# Side-chain chemistry at a nanobody interface with a MoaD/ThiS family protein

The surface that the starting nanobody covers on its target, a MoaD/ThiS family protein from Cetobacterium, includes a strand, the loop that follows it, a short helix and a separate arginine-rich stretch. Every structure described here is a model, and every effect on binding is computed rather than measured.

Target sequence: LQSSWMGKCLPYKRNSTKTRIRRFMLEIRFFATLRNNRGNIVKIPFYQDITGVQLLKIFNISQDQVSIFLVNGFHRSLDTKLCNDDVISIFPPVGGG

Starting nanobody: QVQLVESGGGLVQAGGSLRLSCAASGFTSRPLFLHWYRQAPGKEREWVAAIVVALDQTHYADSVKGRFTISRDNAKNTVYLQMNSLKPEDTAVYYCNVDAQDSRGPVYDYWGQGTQVTVSS

This is the structural model for those sequences.
Amino acid sequence: LQSSWMGKCLPYKRNSTKTRIRRFMLEIRFFATLRNNRGNIVKIPFYQDITGVQLLKIFNISQDQVSIFLVNGFHRSLDTKLCNDDVISIFPPVGGG
Amino acid sequence: QVQLVESGGGLVQAGGSLRLSCAASGFTSRPLFLHWYRQAPGKEREWVAAIVVALDQTHYADSVKGRFTISRDNAKNTVYLQMNSLKPEDTAVYYCNVDAQDSRGPVYDYWGQGTQVTVSS
């Protein structure tokens, strides 16, 4: 039995976003050398079916520059579809580049 | 200084068409996302359409799919919204919105002042 909640997006959080004009957003956290010319944390619009691969292309990051891709603290593949309000953490290879 | 100026709004009968324009100036940053939003009287501002610049992809709210088309002209630094088959519920102030990445890394969003679209029955 595959859990129906494992791939589900959480519903929109009314109270946590009541004061913001743009209700559908992602938060991207860049680590180590990926911060160069990108900053530590950025927020961007969320669109349905957006994936990690597309996110990397938006920020001009090749897939070989990414060793760890976390969605809300969990390892996910780059082709995983993201959800509104997801927090994405992107780490490059350590030591070997 | 970044400026976004919308134009092309007006009064149109239901079933009609309008084309909105958003002229952008003063950008030294890399545009990432180009959007149209709208706000009807007494309602929250809602997203309508977007271009994801690096992907050259468009996205639409369900309420406008098949009727509205977002496009851009890079030479003119202008974003368009072609609105066909207009309905009274499309009546709103339409806003242009751009997310751009500064050369130092931060992403900022910019808004125009809006253009009124009124669709009569």

Residues are numbered sequentially along each chain, without an antibody numbering scheme. Initially, the binder's CDR1 and CDR2 cover the target's I44, P45 and Y47 and the helix from Q54 to F59, while framework and CDR3 residues meet target I21, R22 and R23. Each variant is made from, and compared with, the best design so far.

## The helix and neighbouring strand

The first mutation is L to T at position 55 in CDR2, where the leucine rests against target Q54, K57 and I58. The variant ranks lower. Threonine reaches only K57, and the binder's salt bridges to target R22 and R23 also disappear. A short, polar side chain probably covers this helix less well than leucine.

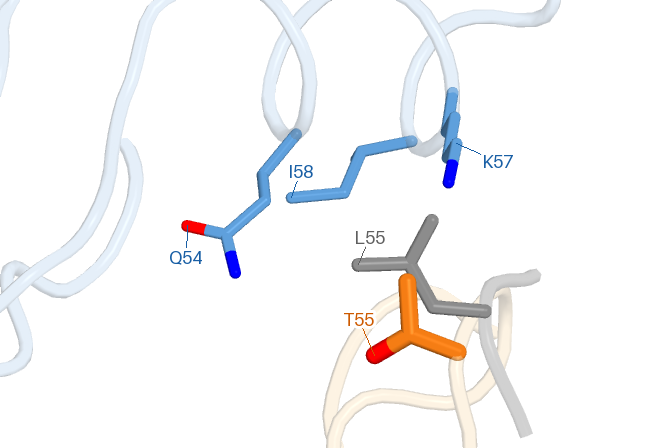
L to T at position 55 beside target Q54, K57 and I58, with the old side chain gray, the new one orange and target residues blue. Throughout, dashed lines are the polar contacts of just the one model drawn; the text follows the consensus of the predictions, so the two can differ.

The next variant combines L to Y at position 55 with R to S at position 30, whose arginine in CDR1 hydrogen-bonds to the backbone of target I58. It ranks far lower, and the model cannot place it reliably on the target. Tyrosine may be too bulky against the helix, or serine too short to reach it, but their effects cannot be separated.

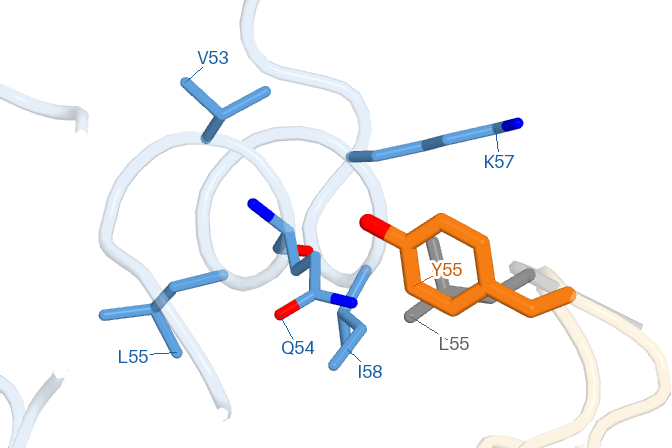
L to Y at position 55, with target residues including Q54, K57 and I58.

Binder F33 lies against target I44, P45, Y47 and I58, while G105 in CDR3 grazes N37, R38, G39 and V42. With F to Y at position 33 and G to A at position 105, the ranking is essentially unchanged. Tyrosine keeps the same partners, and alanine brushes only N37. A ring of similar size seems to be tolerated at position 33, though neither mutation is kept.

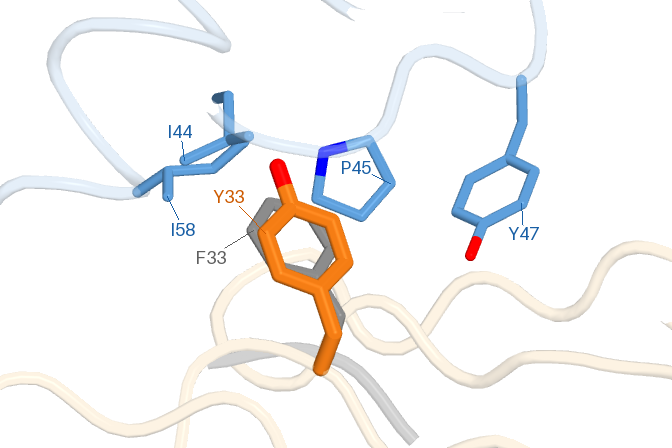
F to Y at position 33 among target I44, P45, Y47 and I58.

## CDR3 and the loop around target N37

R to T at position 104 replaces a binder arginine that only skims target N37 and G39. This design ranks lower. Threonine still grazes N37, but elsewhere binder E44 and D99 lose their salt bridges to target R23 and R22, respectively. The faint local contacts do not explain the result.

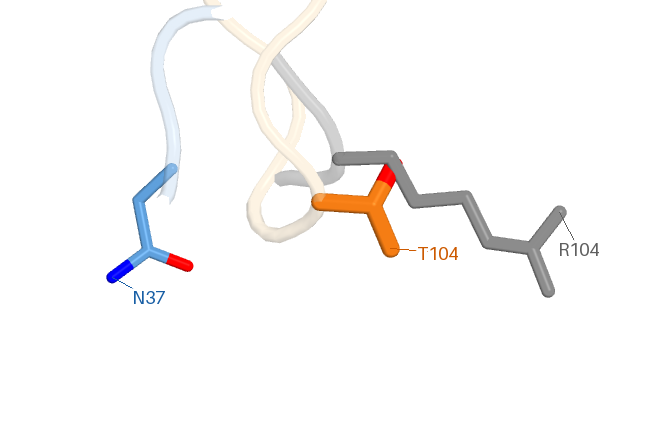
R to T at position 104 near target N37.

Binder Q101 sits against target F59. After Q to L at position 101, the design ranks about level and is not retained. Leucine lies along target R38 instead, so one contact may simply compensate for the other.

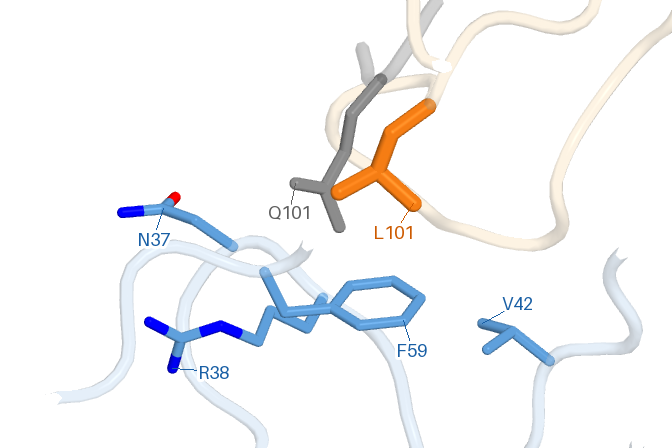
Q to L at position 101, with target N37, R38, V42 and F59.

R to Q at position 104 again replaces the arginine at the fringe of target N37 and G39. The ranking is lower. Glutamine just reaches G39, and the same salt bridges break as with threonine, although binder E44 finds target R14. Both replacements remove a positive charge, which may influence the loop or the overall pose indirectly.

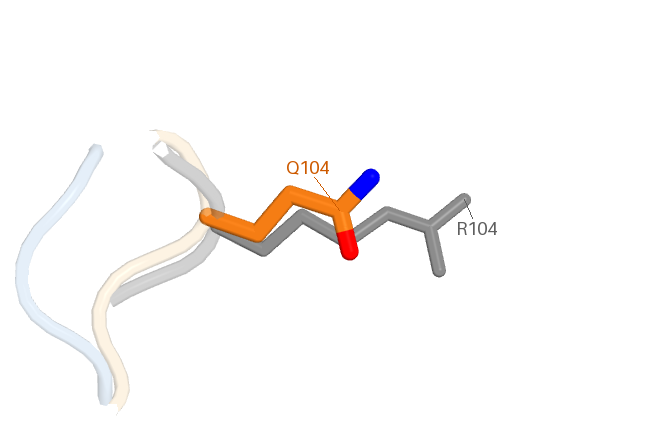
R to Q at position 104, with no target residue near enough to be drawn.

## Around target Y47 and the arginine-rich stretch

F to I at position 33 is paired with H to F at position 35. The binder's original phenylalanine spans target I44, P45, Y47 and I58, and its histidine touches P45 and hydrogen-bonds to Y47. The pair ranks far lower, with no dependable binding pose. Removing a flat ring and a hydrogen-bonding group together plausibly spoils the fit around Y47, though either mutation could be responsible.

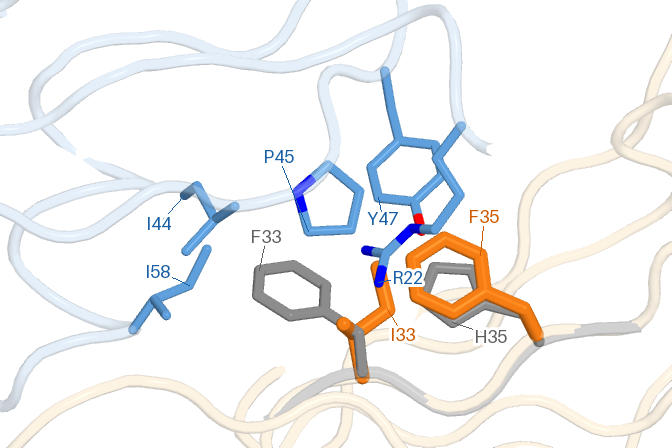
F to I at position 33 and H to F at position 35, laid onto the earlier pose beside target R22, I44, P45, Y47 and I58.

Binder N97 makes only marginal contact with target R22. Lengthening it, N to Q at position 97, gives a lower rank. Glutamine finds no lasting partner on the target, and the binder's framework loses contacts with target I21, R22 and R23. The longer side chain may disturb its neighbours. The starting design remains the best design so far.

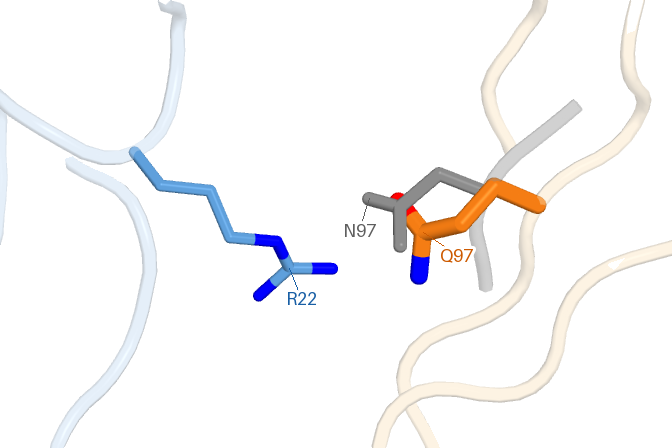
N to Q at position 97 near target R22.

The next variant carries V to I at position 52 and D to N at position 109. The binder's valine touches target Y47 and I58, and its aspartate forms a salt bridge with R22. This combination ranks higher, and both mutations are carried forward. Isoleucine keeps the valine's partners, whereas asparagine merely grazes target R23. Binder D99 switches its salt bridge from R22 to R23, and binder E44 loses its own. The extra carbon at position 52 may fill the hydrophobic site better, but neither mutation is tested alone. The result does suggest that the bridge from position 109 is dispensable.

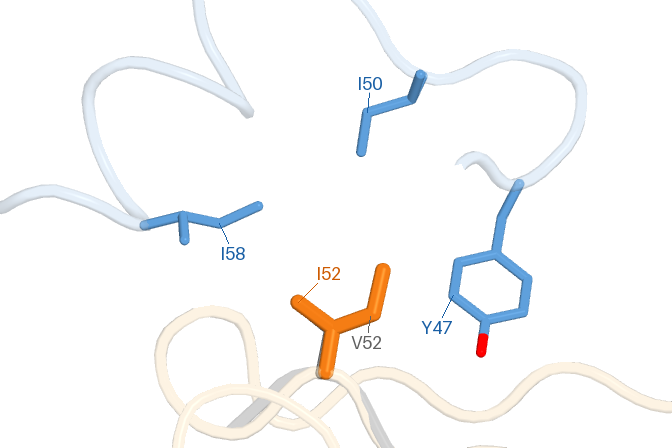
V to I at position 52, with target Y47, I50 and I58.

## CDR3 along the target strand

Binder D99 now pairs with target R23 while lying against P45. D to M at position 99 ranks higher and becomes the best design so far. Methionine settles on target I44, and the pose shifts. Binder F33 trades P45 for F59, W47 gains P45, and Q101 leaves F59 to hydrogen-bond with the backbone of target N37. A flexible, nonpolar chain probably suits this greasy strand better than a carboxylate, which is costly to strip of water.

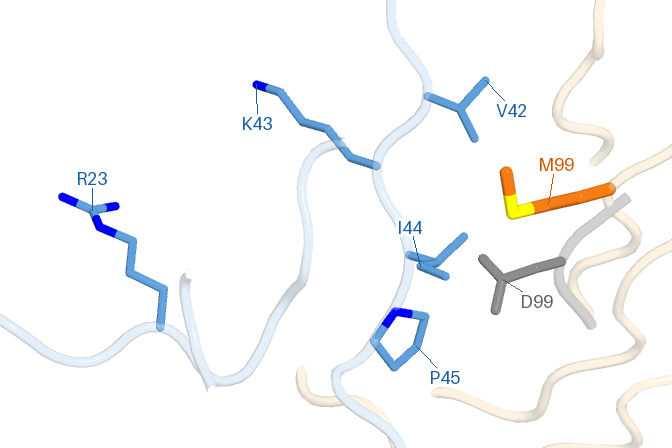
D to M at position 99, with target R23, V42, K43, I44 and P45.

In this pose, binder V107 shares a backbone-to-backbone hydrogen bond with target R38 and nestles against R38, V42 and F59. With V to I at position 107 the design ranks higher, so the mutation is kept. The hydrogen bond and the partners are unchanged. Isoleucine likely fills the same space more fully while preserving the branched shape that favours an extended backbone.

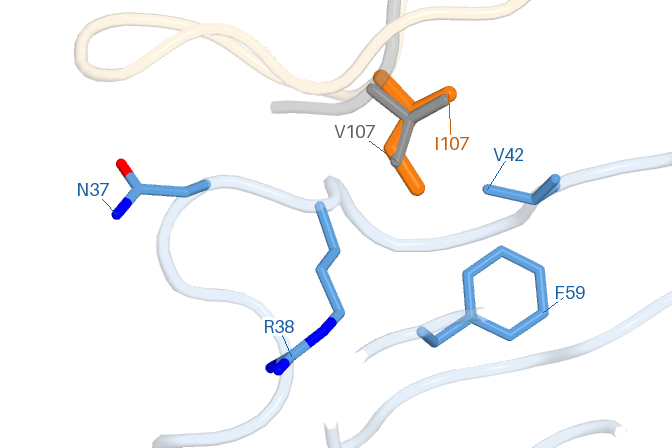
V to I at position 107 beside target N37, R38, V42 and F59.

## CDR1, the CDR3 tip and the edge of CDR2

R to H at position 30 replaces the binder arginine that hydrogen-bonds to the backbone of target I58. The rank hardly moves, and arginine stays. Histidine makes no persistent contact, so this bond appears to contribute little. That casts some suspicion on the tyrosine in the earlier variant at positions 30 and 55, although both the replacement and the parent design differ here.

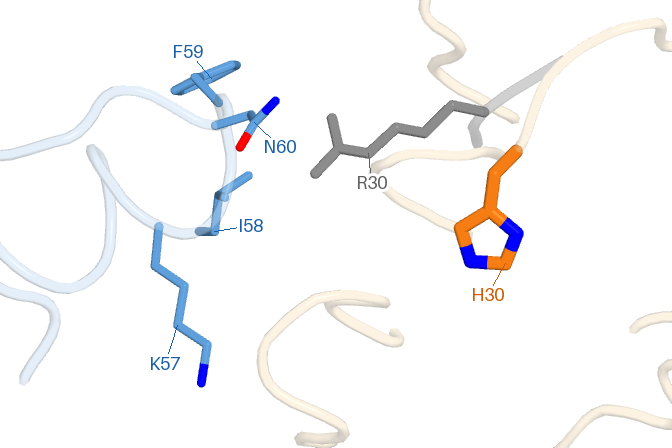
R to H at position 30, with target K57, I58, F59 and N60.

Binder P106 lightly brushes target N37, R38 and G39. The mutation P to R at position 106 ranks far lower. Arginine lies against N37 and forms a backbone-to-backbone hydrogen bond with it, but binder Q101 and I107 lose their bonds to the backbone of N37 and R38. Proline's rigidity probably holds CDR3 in the shape those bonds require.

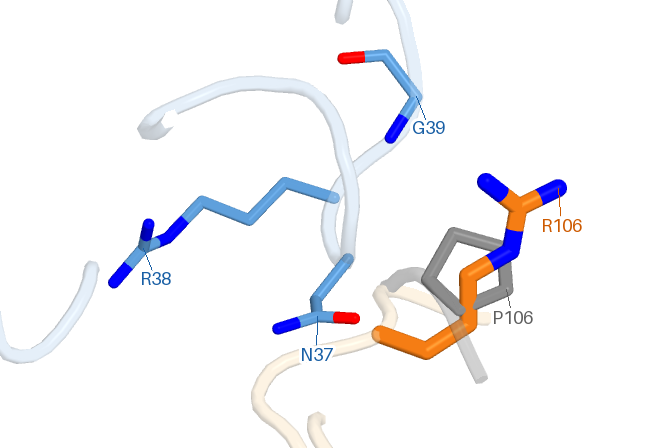
P to R at position 106, with the old binder laid onto the new pose beside target N37, R38 and G39.

L to A at position 32 comes together with G to A at position 105. The binder's leucine touches target F59, and its glycine skirts N37 and R38. The resulting design ranks lower. Binder A32 has no stable contact, A105 just reaches N37, and I107 loses both its hydrogen bond to target R38 and its packing against R38 and F59. Uncovering F59 is a plausible cause, since A105 appeared in an earlier neutral variant, but glycine's flexibility could matter more in the shifted pose.

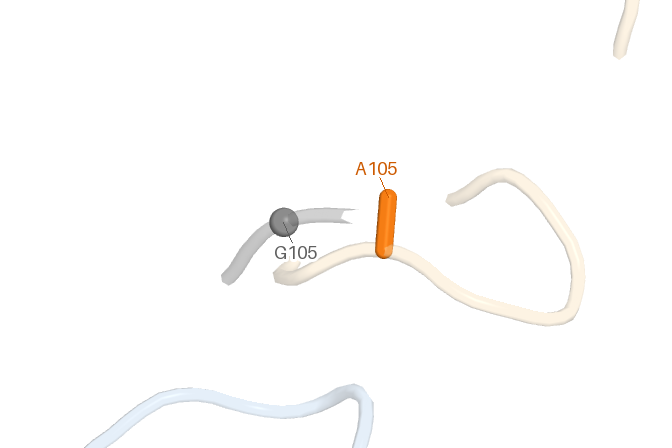
G to A at position 105, with no target residue close enough to be shown.

By now binder F33 contacts target I44, Y47, I58 and F59. Enlarging it, F to W at position 33, produces a far lower rank. Tryptophan keeps those partners and adds a hydrogen bond to Y47, yet binder L32 comes away from F59 and I107 from R38. The larger ring seems to wedge the neighbouring contacts apart.

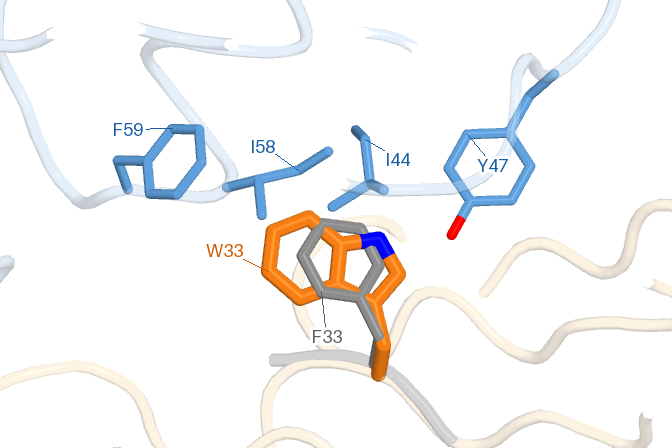
F to W at position 33 among target I44, Y47, I58 and F59.

Q to E at position 57 alters a CDR2 residue in glancing contact with target Q54. The variant ranks about the same and is not adopted. Glutamate is equally peripheral, and its charge probably remains exposed to water.

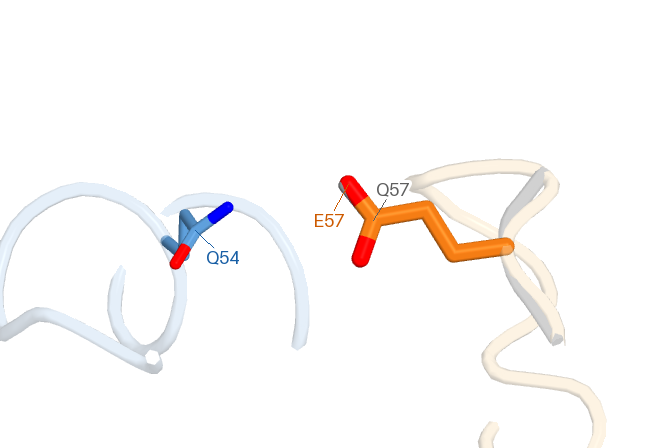
Q to E at position 57 near target Q54.

## What the target asks of a binder

The best design overall carries V to I at position 52, D to M at position 99, V to I at position 107 and D to N at position 109. It ranks far higher than the start, and its interface is predicted with confidence.

Final nanobody: QVQLVESGGGLVQAGGSLRLSCAASGFTSRPLFLHWYRQAPGKEREWVAAIIVALDQTHYADSVKGRFTISRDNAKNTVYLQMNSLKPEDTAVYYCNVMAQDSRGPIYNYWGQGTQVTVSS

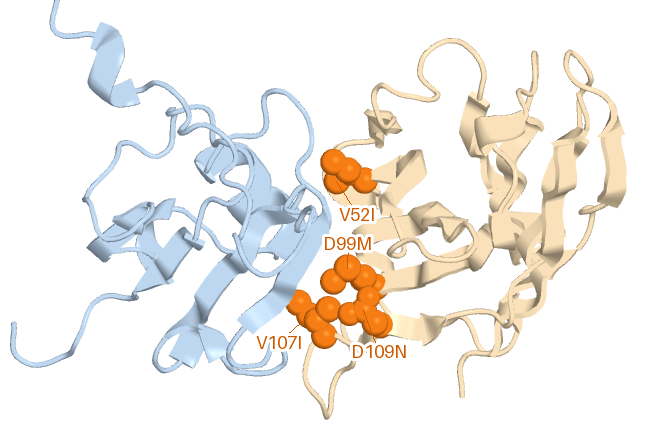
The final complex, with the target pale blue, the binder pale orange and side chains that differ from the start as orange spheres.

The predictions favor close hydrophobic cover of target V42, I44, P45, Y47, I58 and F59. On the binder, that means a phenylalanine-sized ring at position 33, methionine at 99, isoleucine at 107 and leucine at 55. Isoleucine at 52 and leucine at 32 fit this pattern, although they are changed only in pairs. Binder W47, A50 and H59 surround target Y47, and H35 hydrogen-bonds to it. CDR3 meets the backbone of target N37 and R38 through Q101 and I107, apparently supported by proline at 106.

The predictions argue against tryptophan at binder position 33, threonine at 55 and arginine at 106, and they favor keeping N97 and R104 for less clear reasons. Positions 30 and 57 tolerate the single mutations tried. Salt bridges to target R22 and R23 appear unnecessary once the hydrophobic surface is well covered, and an added hydrogen bond brings no predicted benefit when it comes at the expense of the surrounding fit.